Scientist: The target is a NadR/Ttd14 AAA domain-containing protein from Bacteroidota: MIFVLTGPESTGKTTLANHFSRTYNAPLVEEYARTFLENLNRDYTITDVIEMASTQLKMEQEAIKQNTSILFLDTDLITYSIWLKVKYNTTIDWVDDAISNQPNKHYFLCAIDVPWETDPLREHPNEKDRKTLFQFHLSLLEKHQYPYTILSGSLDERIAKCKETIDFISNNPSTK

The starting minibinder is: MTKEEKMEELVREYFKVNGFSEEEFEKNKATGESLAYIALWAALKGDNSEESDRIYDEIEKLQ

Here is the predicted structure of the unmutated complex.
Amino acid sequence: MIFVLTGPESTGKTTLANHFSRTYNAPLVEEYARTFLENLNRDYTITDVIEMASTQLKMEQEAIKQNTSILFLDTDLITYSIWLKVKYNTTIDWVDDAISNQPNKHYFLCAIDVPWETDPLREHPNEKDRKTLFQFHLSLLEKHQYPYTILSGSLDERIAKCKETIDFISNNPSTK
Amino acid sequence: MTKEEKMEELVREYFKVNGFSEEEFEKNKATGESLAYIALWAALKGDNSEESDRIYDEIEKLQ
Repeated sequence: MIFVLTGPESTGKTTLANHFSRTYNAPLVEEYARTFLENLNRDYTITDVIEMASTQLKMEQEAIKQNTSILFLDTDLITYSIWLKVKYNTTIDWVDDAISNQPNKHYFLCAIDVPWETDPLREHPNEKDRKTLFQFHLSLLEKHQYPYTILSGSLDERIAKCKETIDFISNNPSTK
Repeated sequence: MTKEEKMEELVREYFKVNGFSEEEFEKNKATGESLAYIALWAALKGDNSEESDRIYDEIEKLQ
């Protein structure tokens, strides 16, 4: 079963992803953009975003081939689709096709009520923009009818909700 | 007027109030994305005002 941690930047998704990879002793596909942008000595371009999306998908596909019972993703192509739309007002056909044809996933959508952390690689620090970015995620998940769980409240409350959901889905593997 | 026609009128007005041209609205519509998704883009990139907020509330109600 594949679980995706997603949501606007600085909502604690990476903290949760690392926690559950350790808790379930399950593989984690990290967000490639963090590594790429931290090592980039220039401004990124639309070509860079498309290449990051391609690399993220390849990392995800390779992890899926290991055929583990549980796999955690710290983001996926939903985030890159939003990035392309927000920054460049652009859609890329292969990105959209890959989102439409992906295997079954359950999304954990991190709400914006976690204190914002300053991140020099992120472009939308204010609360209004973070609320709008949350709606971008929700809109795409609903468009594609992907099952999702909204995570809000304290870190402990989010951890409890994730665990409850993972345990339920693991006991009911036909859940859509 | 159909629900889709009403949605298009609301989103077109939403673009205008947020400072976008008719050409920018048509460019966004031509992407094939839903009108609601296009409105989210305008909410993020446009000017913030009480008038734009009221129009966005109408867009949400219509969804």

All structures and binding effects here are model predictions, so experiments might show something different.

Does L40F, in the binder's third helix, reduce its affinity for the target?

Colleague: Yes, predicted affinity drops. Binder L40 rests against target Q135 and F136, and with phenylalanine there is no reliable bound structure. The ring may be too bulky for that spot.

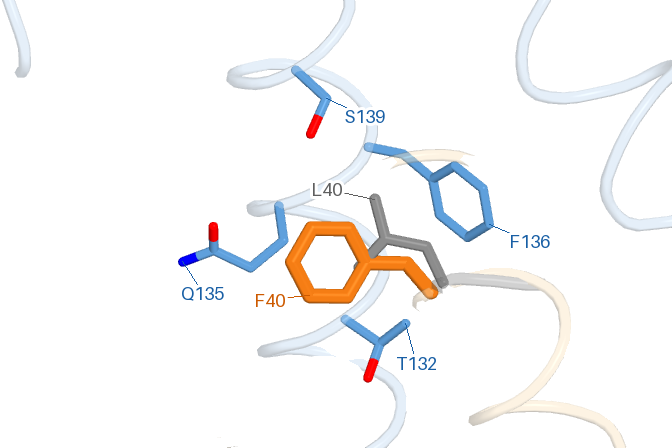
Binder replacement L40F, with the old side chain gray, the new one orange, and target T132, Q135, F136 and S139 blue. In every panel, a dashed line is a polar contact in that particular model; only those that persist from model to model count as bonds in the text.

Scientist: Can the K45Y mutant out-bind the running best, still the starting design?

Colleague: No, it is predicted to fall far short. Binder K45, also in helix 3, touches target V86 and hydrogen-bonds to its backbone. The mutant cannot be placed with confidence; perhaps a rigid tyrosine cannot reach that backbone as a flexible lysine does.

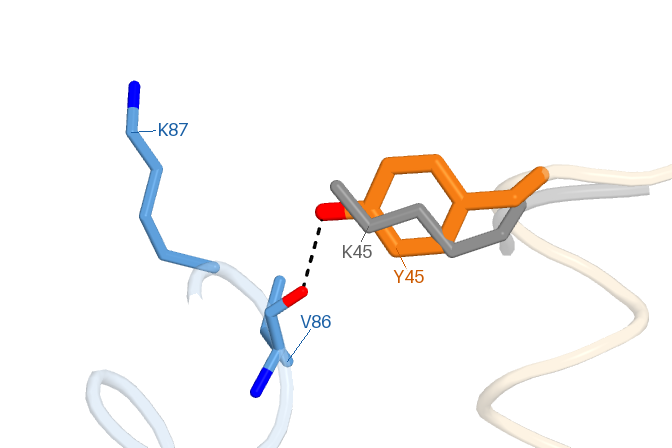
Binder K45Y beside target V86 and K87.

Scientist: Is binding enhanced by L44Q, one position earlier?

Colleague: No, modelled binding is greatly diminished. Binder L44 nestles among target V86, D129, T132 and F136. Glutamine leaves the binding mode uncertain, plausibly because burying a polar amide against valine and phenylalanine is costly.

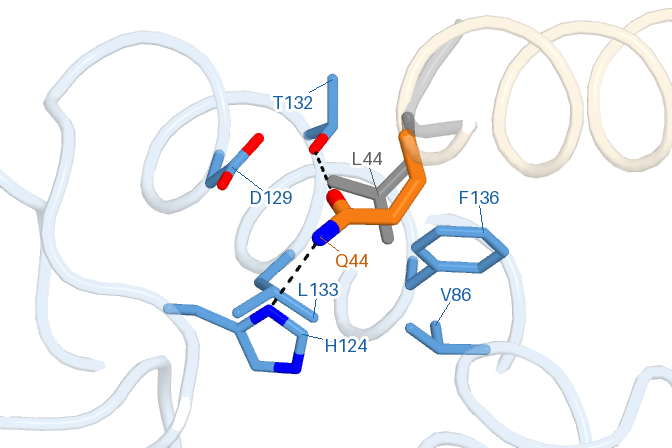
Binder L44Q among target residues including V86, D129, T132 and F136.

Scientist: Relative to the running best, is Y37A a tighter or a looser binder?

Colleague: Much looser, by prediction. From helix 3, binder Y37 lies against target K85, F136, S139 and L140. Alanine gives no dependable complex, and its methyl group probably leaves most of that surface uncovered.

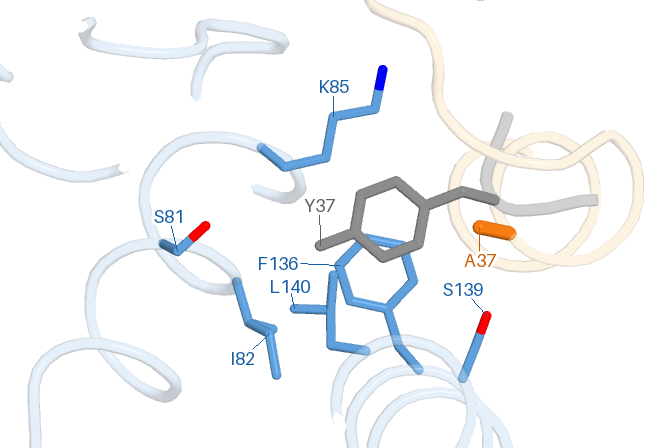
Binder Y37A with target residues including K85, F136, S139 and L140.

Scientist: Would W41M, a turn along that helix, likely compromise the binder's hold?

Colleague: Yes, it is expected to compromise it badly. Binder W41 leans on target K85 and N89 and hydrogen-bonds to the K85 backbone. The mutant's placement is uncertain. Methionine lacks both the broad ring and its NH donor, so either loss could matter.

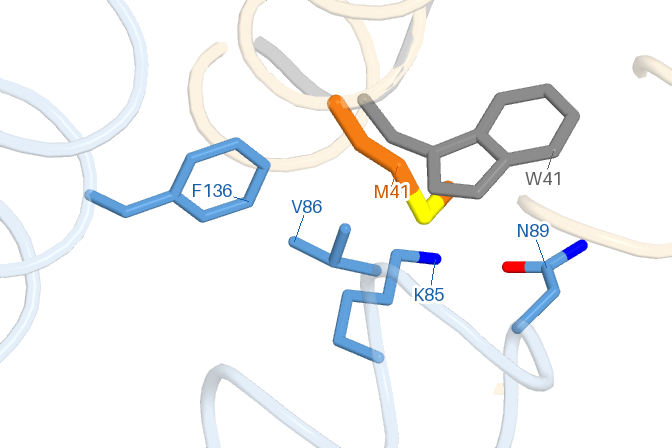
Binder W41M, laid onto the earlier design's pose, with target K85, V86, N89 and F136.

Scientist: Does L40I reduce affinity?

Colleague: Yes, computed affinity falls sharply, and no trustworthy structure shows whether the contacts with target Q135 and F136 survive. Isoleucine matches leucine in size but branches closer to the backbone. Together with L40F, this suggests that shape matters here as well as hydrophobicity.

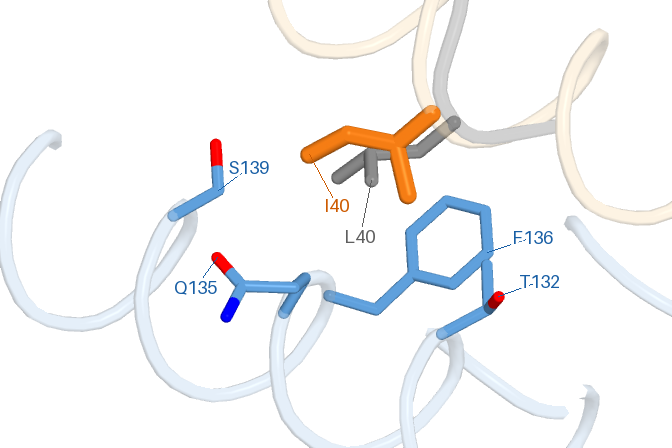
Binder L40I facing target T132, Q135, F136 and S139.

Scientist: Can Y37G out-bind the running best?

Colleague: No, its predicted binding falls far short, with no clear docking position. Glycine removes the whole side chain that covers target F136 and L140, and its flexibility may also unsettle the binder's helix.

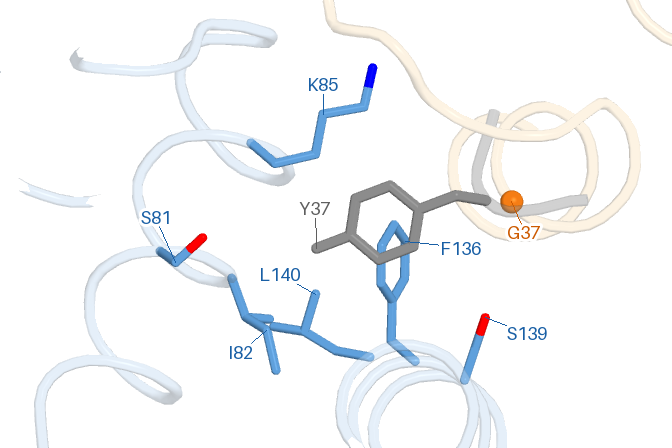
Binder Y37G near target residues including K85, F136, S139 and L140.

Scientist: Is binding enhanced by Y37H?

Colleague: No, it is predicted to be much weaker, and the complex is again uncertain. Histidine keeps a ring, but a smaller, more polar one. Taken with alanine and glycine, it suggests that the patch around target F136 and L140 needs a large, mostly nonpolar partner.

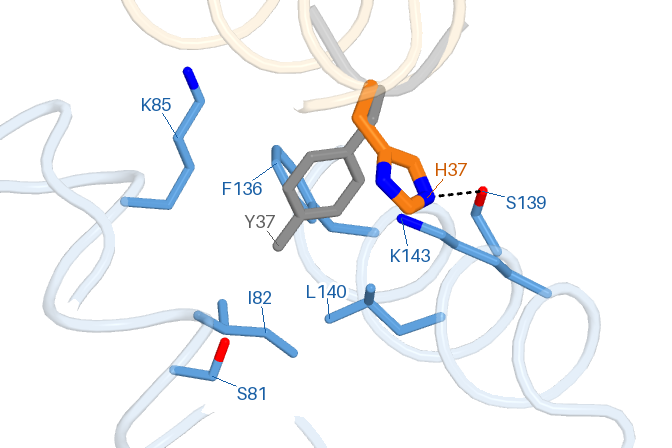
Binder Y37H with target residues including K85, F136, L140 and K143.

Scientist: Is N28Q, in the binder's second helix, tighter or looser than the running best?

Colleague: Far looser, as modelled. Binder N28 hydrogen-bonds to target K85 and N89. Glutamine offers the same amide yet yields no convincing bound arrangement, so its extra carbon may push that group out of position.

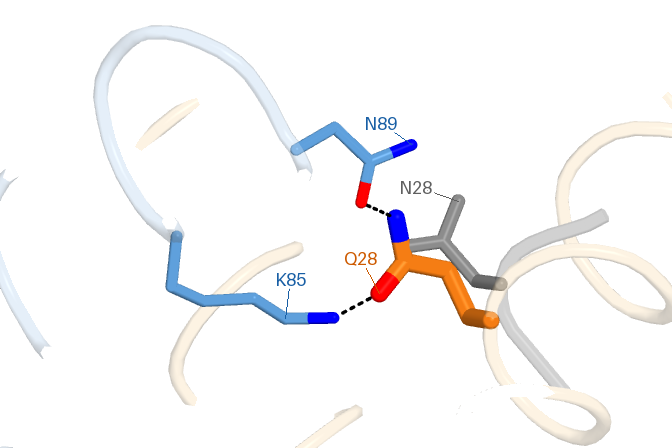
Binder N28Q beside target K85 and N89.

Scientist: Would N48R, in the loop after helix 3, likely compromise the hold?

Colleague: Unlikely; the predicted hold stays about the same. Binder N48 touches target K128 and hydrogen-bonds to it. Arginine stays in contact but loses the bond and brings like charges together. The contacts don't explain this tolerance. The running best keeps N48.

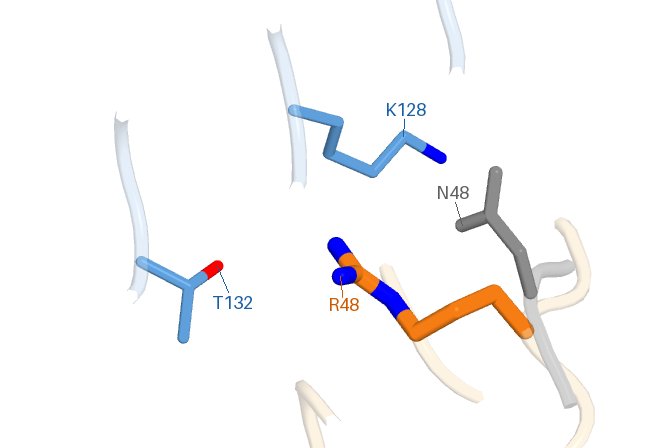
Binder N48R with target K128 and T132.

Scientist: Does N28E reduce affinity?

Colleague: Yes, predicted affinity drops steeply, with no reliable pose. Glutamate could in principle pair with target K85, but it is longer than asparagine and cannot donate a hydrogen bond, which may disrupt the links to target K85 and N89.

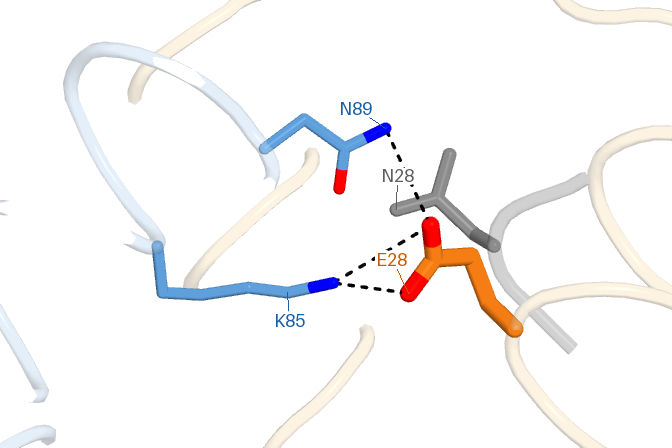
Binder N28E near target K85 and N89.

Scientist: Can N28A out-bind the running best?

Colleague: No, it is expected to fall far short. Alanine's side chain cannot hydrogen-bond to target K85 or N89, and the mutant has no well-defined placement. Alongside glutamine and glutamate, this points to a need for a polar group at asparagine's reach.

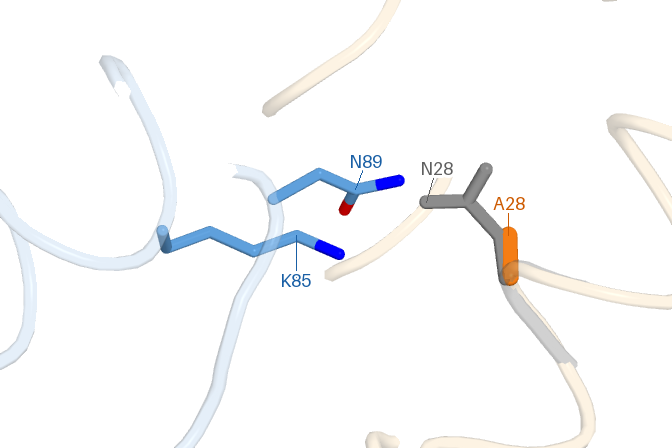
Binder N28A, superimposed on the earlier design's pose, with target K85 and N89.

Scientist: Is binding enhanced by L44A?

Colleague: No, computed binding is greatly diminished, and the bound structure is in doubt. Alanine is nonpolar but probably too small to fill the space leucine occupies between target V86 and F136.

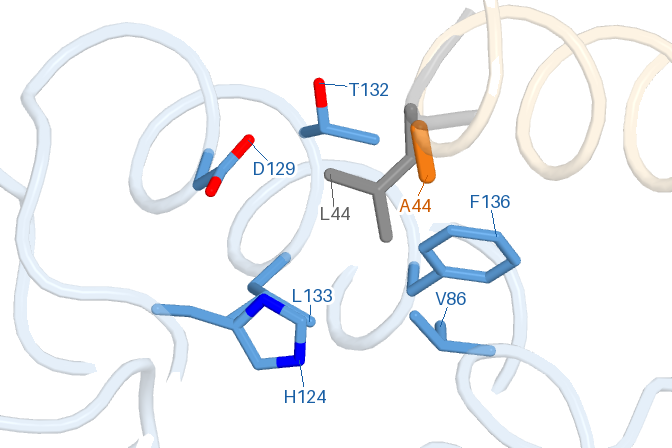
Binder L44A among target residues including V86, D129, T132 and F136.

Scientist: Does A43R, in helix 3, make a tighter or a looser binder?

Colleague: Tighter, by prediction, and it becomes the running best. Binder A43 only grazes target T132, whereas arginine lies against it and hydrogen-bonds to target Q135. Binder D53 also gains a salt bridge to target K128. The longer side chain seems to extend the interface to polar groups that alanine cannot reach.

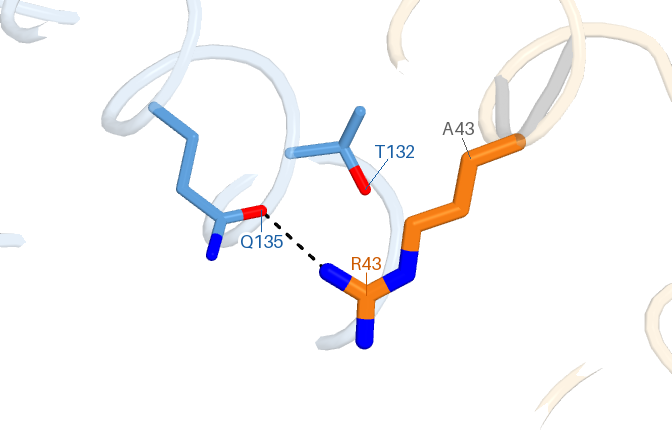
Binder A43R beside target T132 and Q135.

Scientist: With R43 in place, would L44M likely compromise the hold?

Colleague: Unlikely; the hold is predicted to tighten, and M44 is carried forward with R43. In the A43R design, binder L44 contacts target V86, D129 and T132. Methionine keeps these, adds target L133 and regains the starting design's contact with target F136. Given the glutamine and alanine results, a long, flexible, nonpolar chain appears to suit this site.

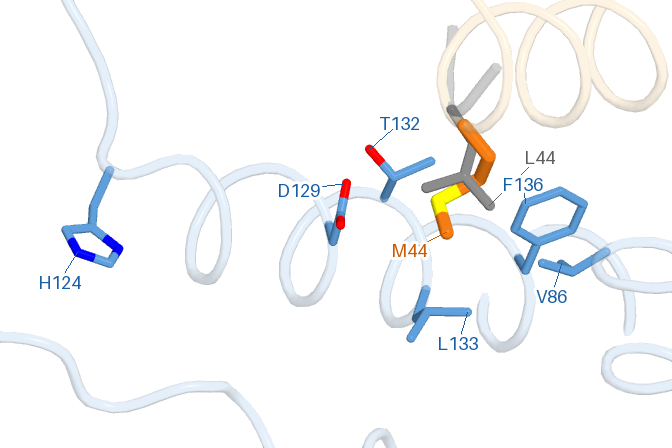
Binder L44M among target V86, H124, D129, T132, L133 and F136.

Scientist: Does E60R, in the binder's fourth helix, reduce affinity?

Colleague: Yes, modelled affinity falls a long way, so E60 stays. Binder E60 merely brushes target Q135, yet the mutant cannot be placed reliably. So faint a contact doesn't explain the loss, though the charge reversal might act over a distance.

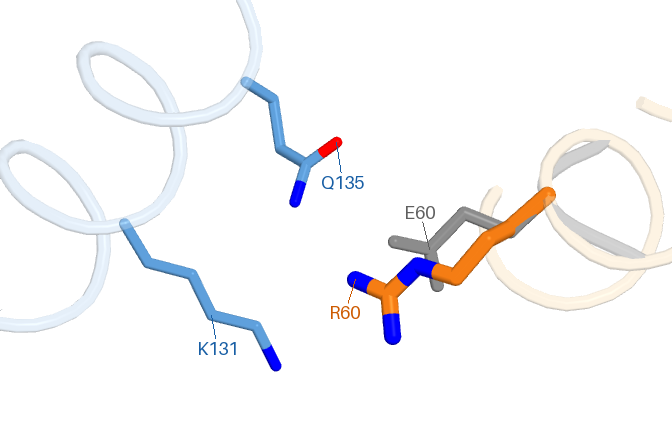
Binder E60R, laid onto the earlier design's pose, with target K131 and Q135.

Scientist: Can E33L, in the loop before helix 3, out-bind the running best?

Colleague: No, it is predicted to fall far short. Binder E33 touches target K85 and T91 and forms a salt bridge with that lysine. Leucine still touches both, but the bridge disappears, as does binder N28's hydrogen bond to target N89. The negative charge therefore seems important, and E33 stays.

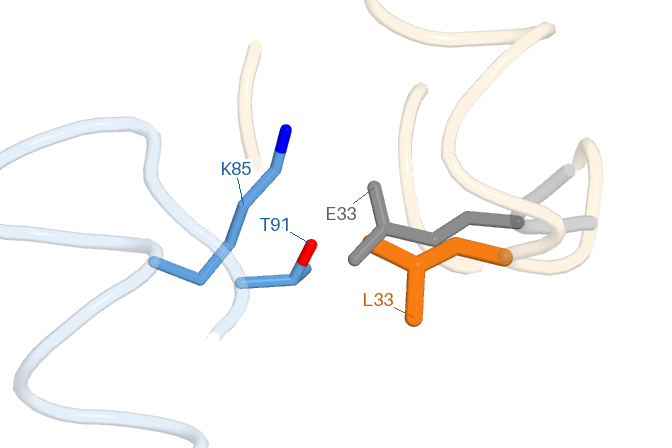
Binder E33L next to target K85 and T91.

Scientist: Is binding enhanced by A36Y, early in helix 3?

Colleague: Yes, predicted binding is enhanced, and the replacement is kept. Binder A36 has no consistent contact with the target, while tyrosine hydrogen-bonds to target Q135 and rests on target S139. Nearby, binder L40 gains contact with target T132, and binder Y37 gives up target S139. The ring and hydroxyl probably help by engaging this polar stretch of the target's helix.

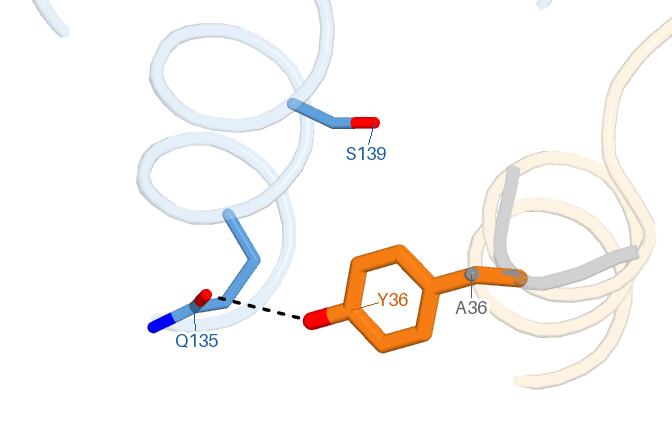
Binder A36Y with target Q135 and S139.

Scientist: Which design is best overall?

Colleague: The one carrying A36Y, A43R and L44M. It is predicted to bind far better than the start, and its interface is modelled with confidence. Its sequence is: MTKEEKMEELVREYFKVNGFSEEEFEKNKATGESLYYIALWARMKGDNSEESDRIYDEIEKLQ

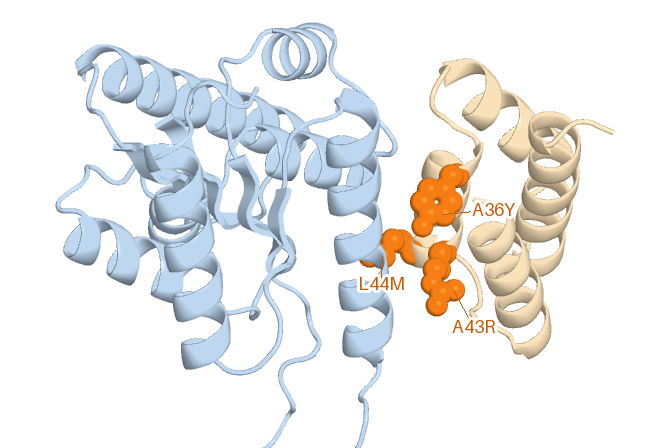
The whole final complex, with the target pale blue, the binder pale orange, and the side chains of A36Y, A43R and L44M as orange spheres.

Scientist: So what does this target want from a binder?

Colleague: The predictions favor a helix that lays large, well-fitted side chains around target F136 and V86. On the binder, that means tyrosine at 37, leucine at 40, tryptophan at 41 and a long nonpolar chain at 44, preferably methionine.

Around that core they favor polar partners: binder N28 for target N89, binder E33 for target K85, and binder K45 for the backbone of target V86. Long side chains that can hydrogen-bond extend the interface, with binder Y36 reaching target Q135 and binder R43 bonding to target T132 in the final design. That arginine also sits near the like charge of target K128, which pairs with binder D53.

They disfavor shrinking binder positions 37, 41 or 44, putting a polar amide at 44, reshaping L40, lengthening or trimming N28, placing tyrosine at 45, removing the charge at 33 or reversing it at 60. Binder position 48 tolerates arginine, with no predicted gain.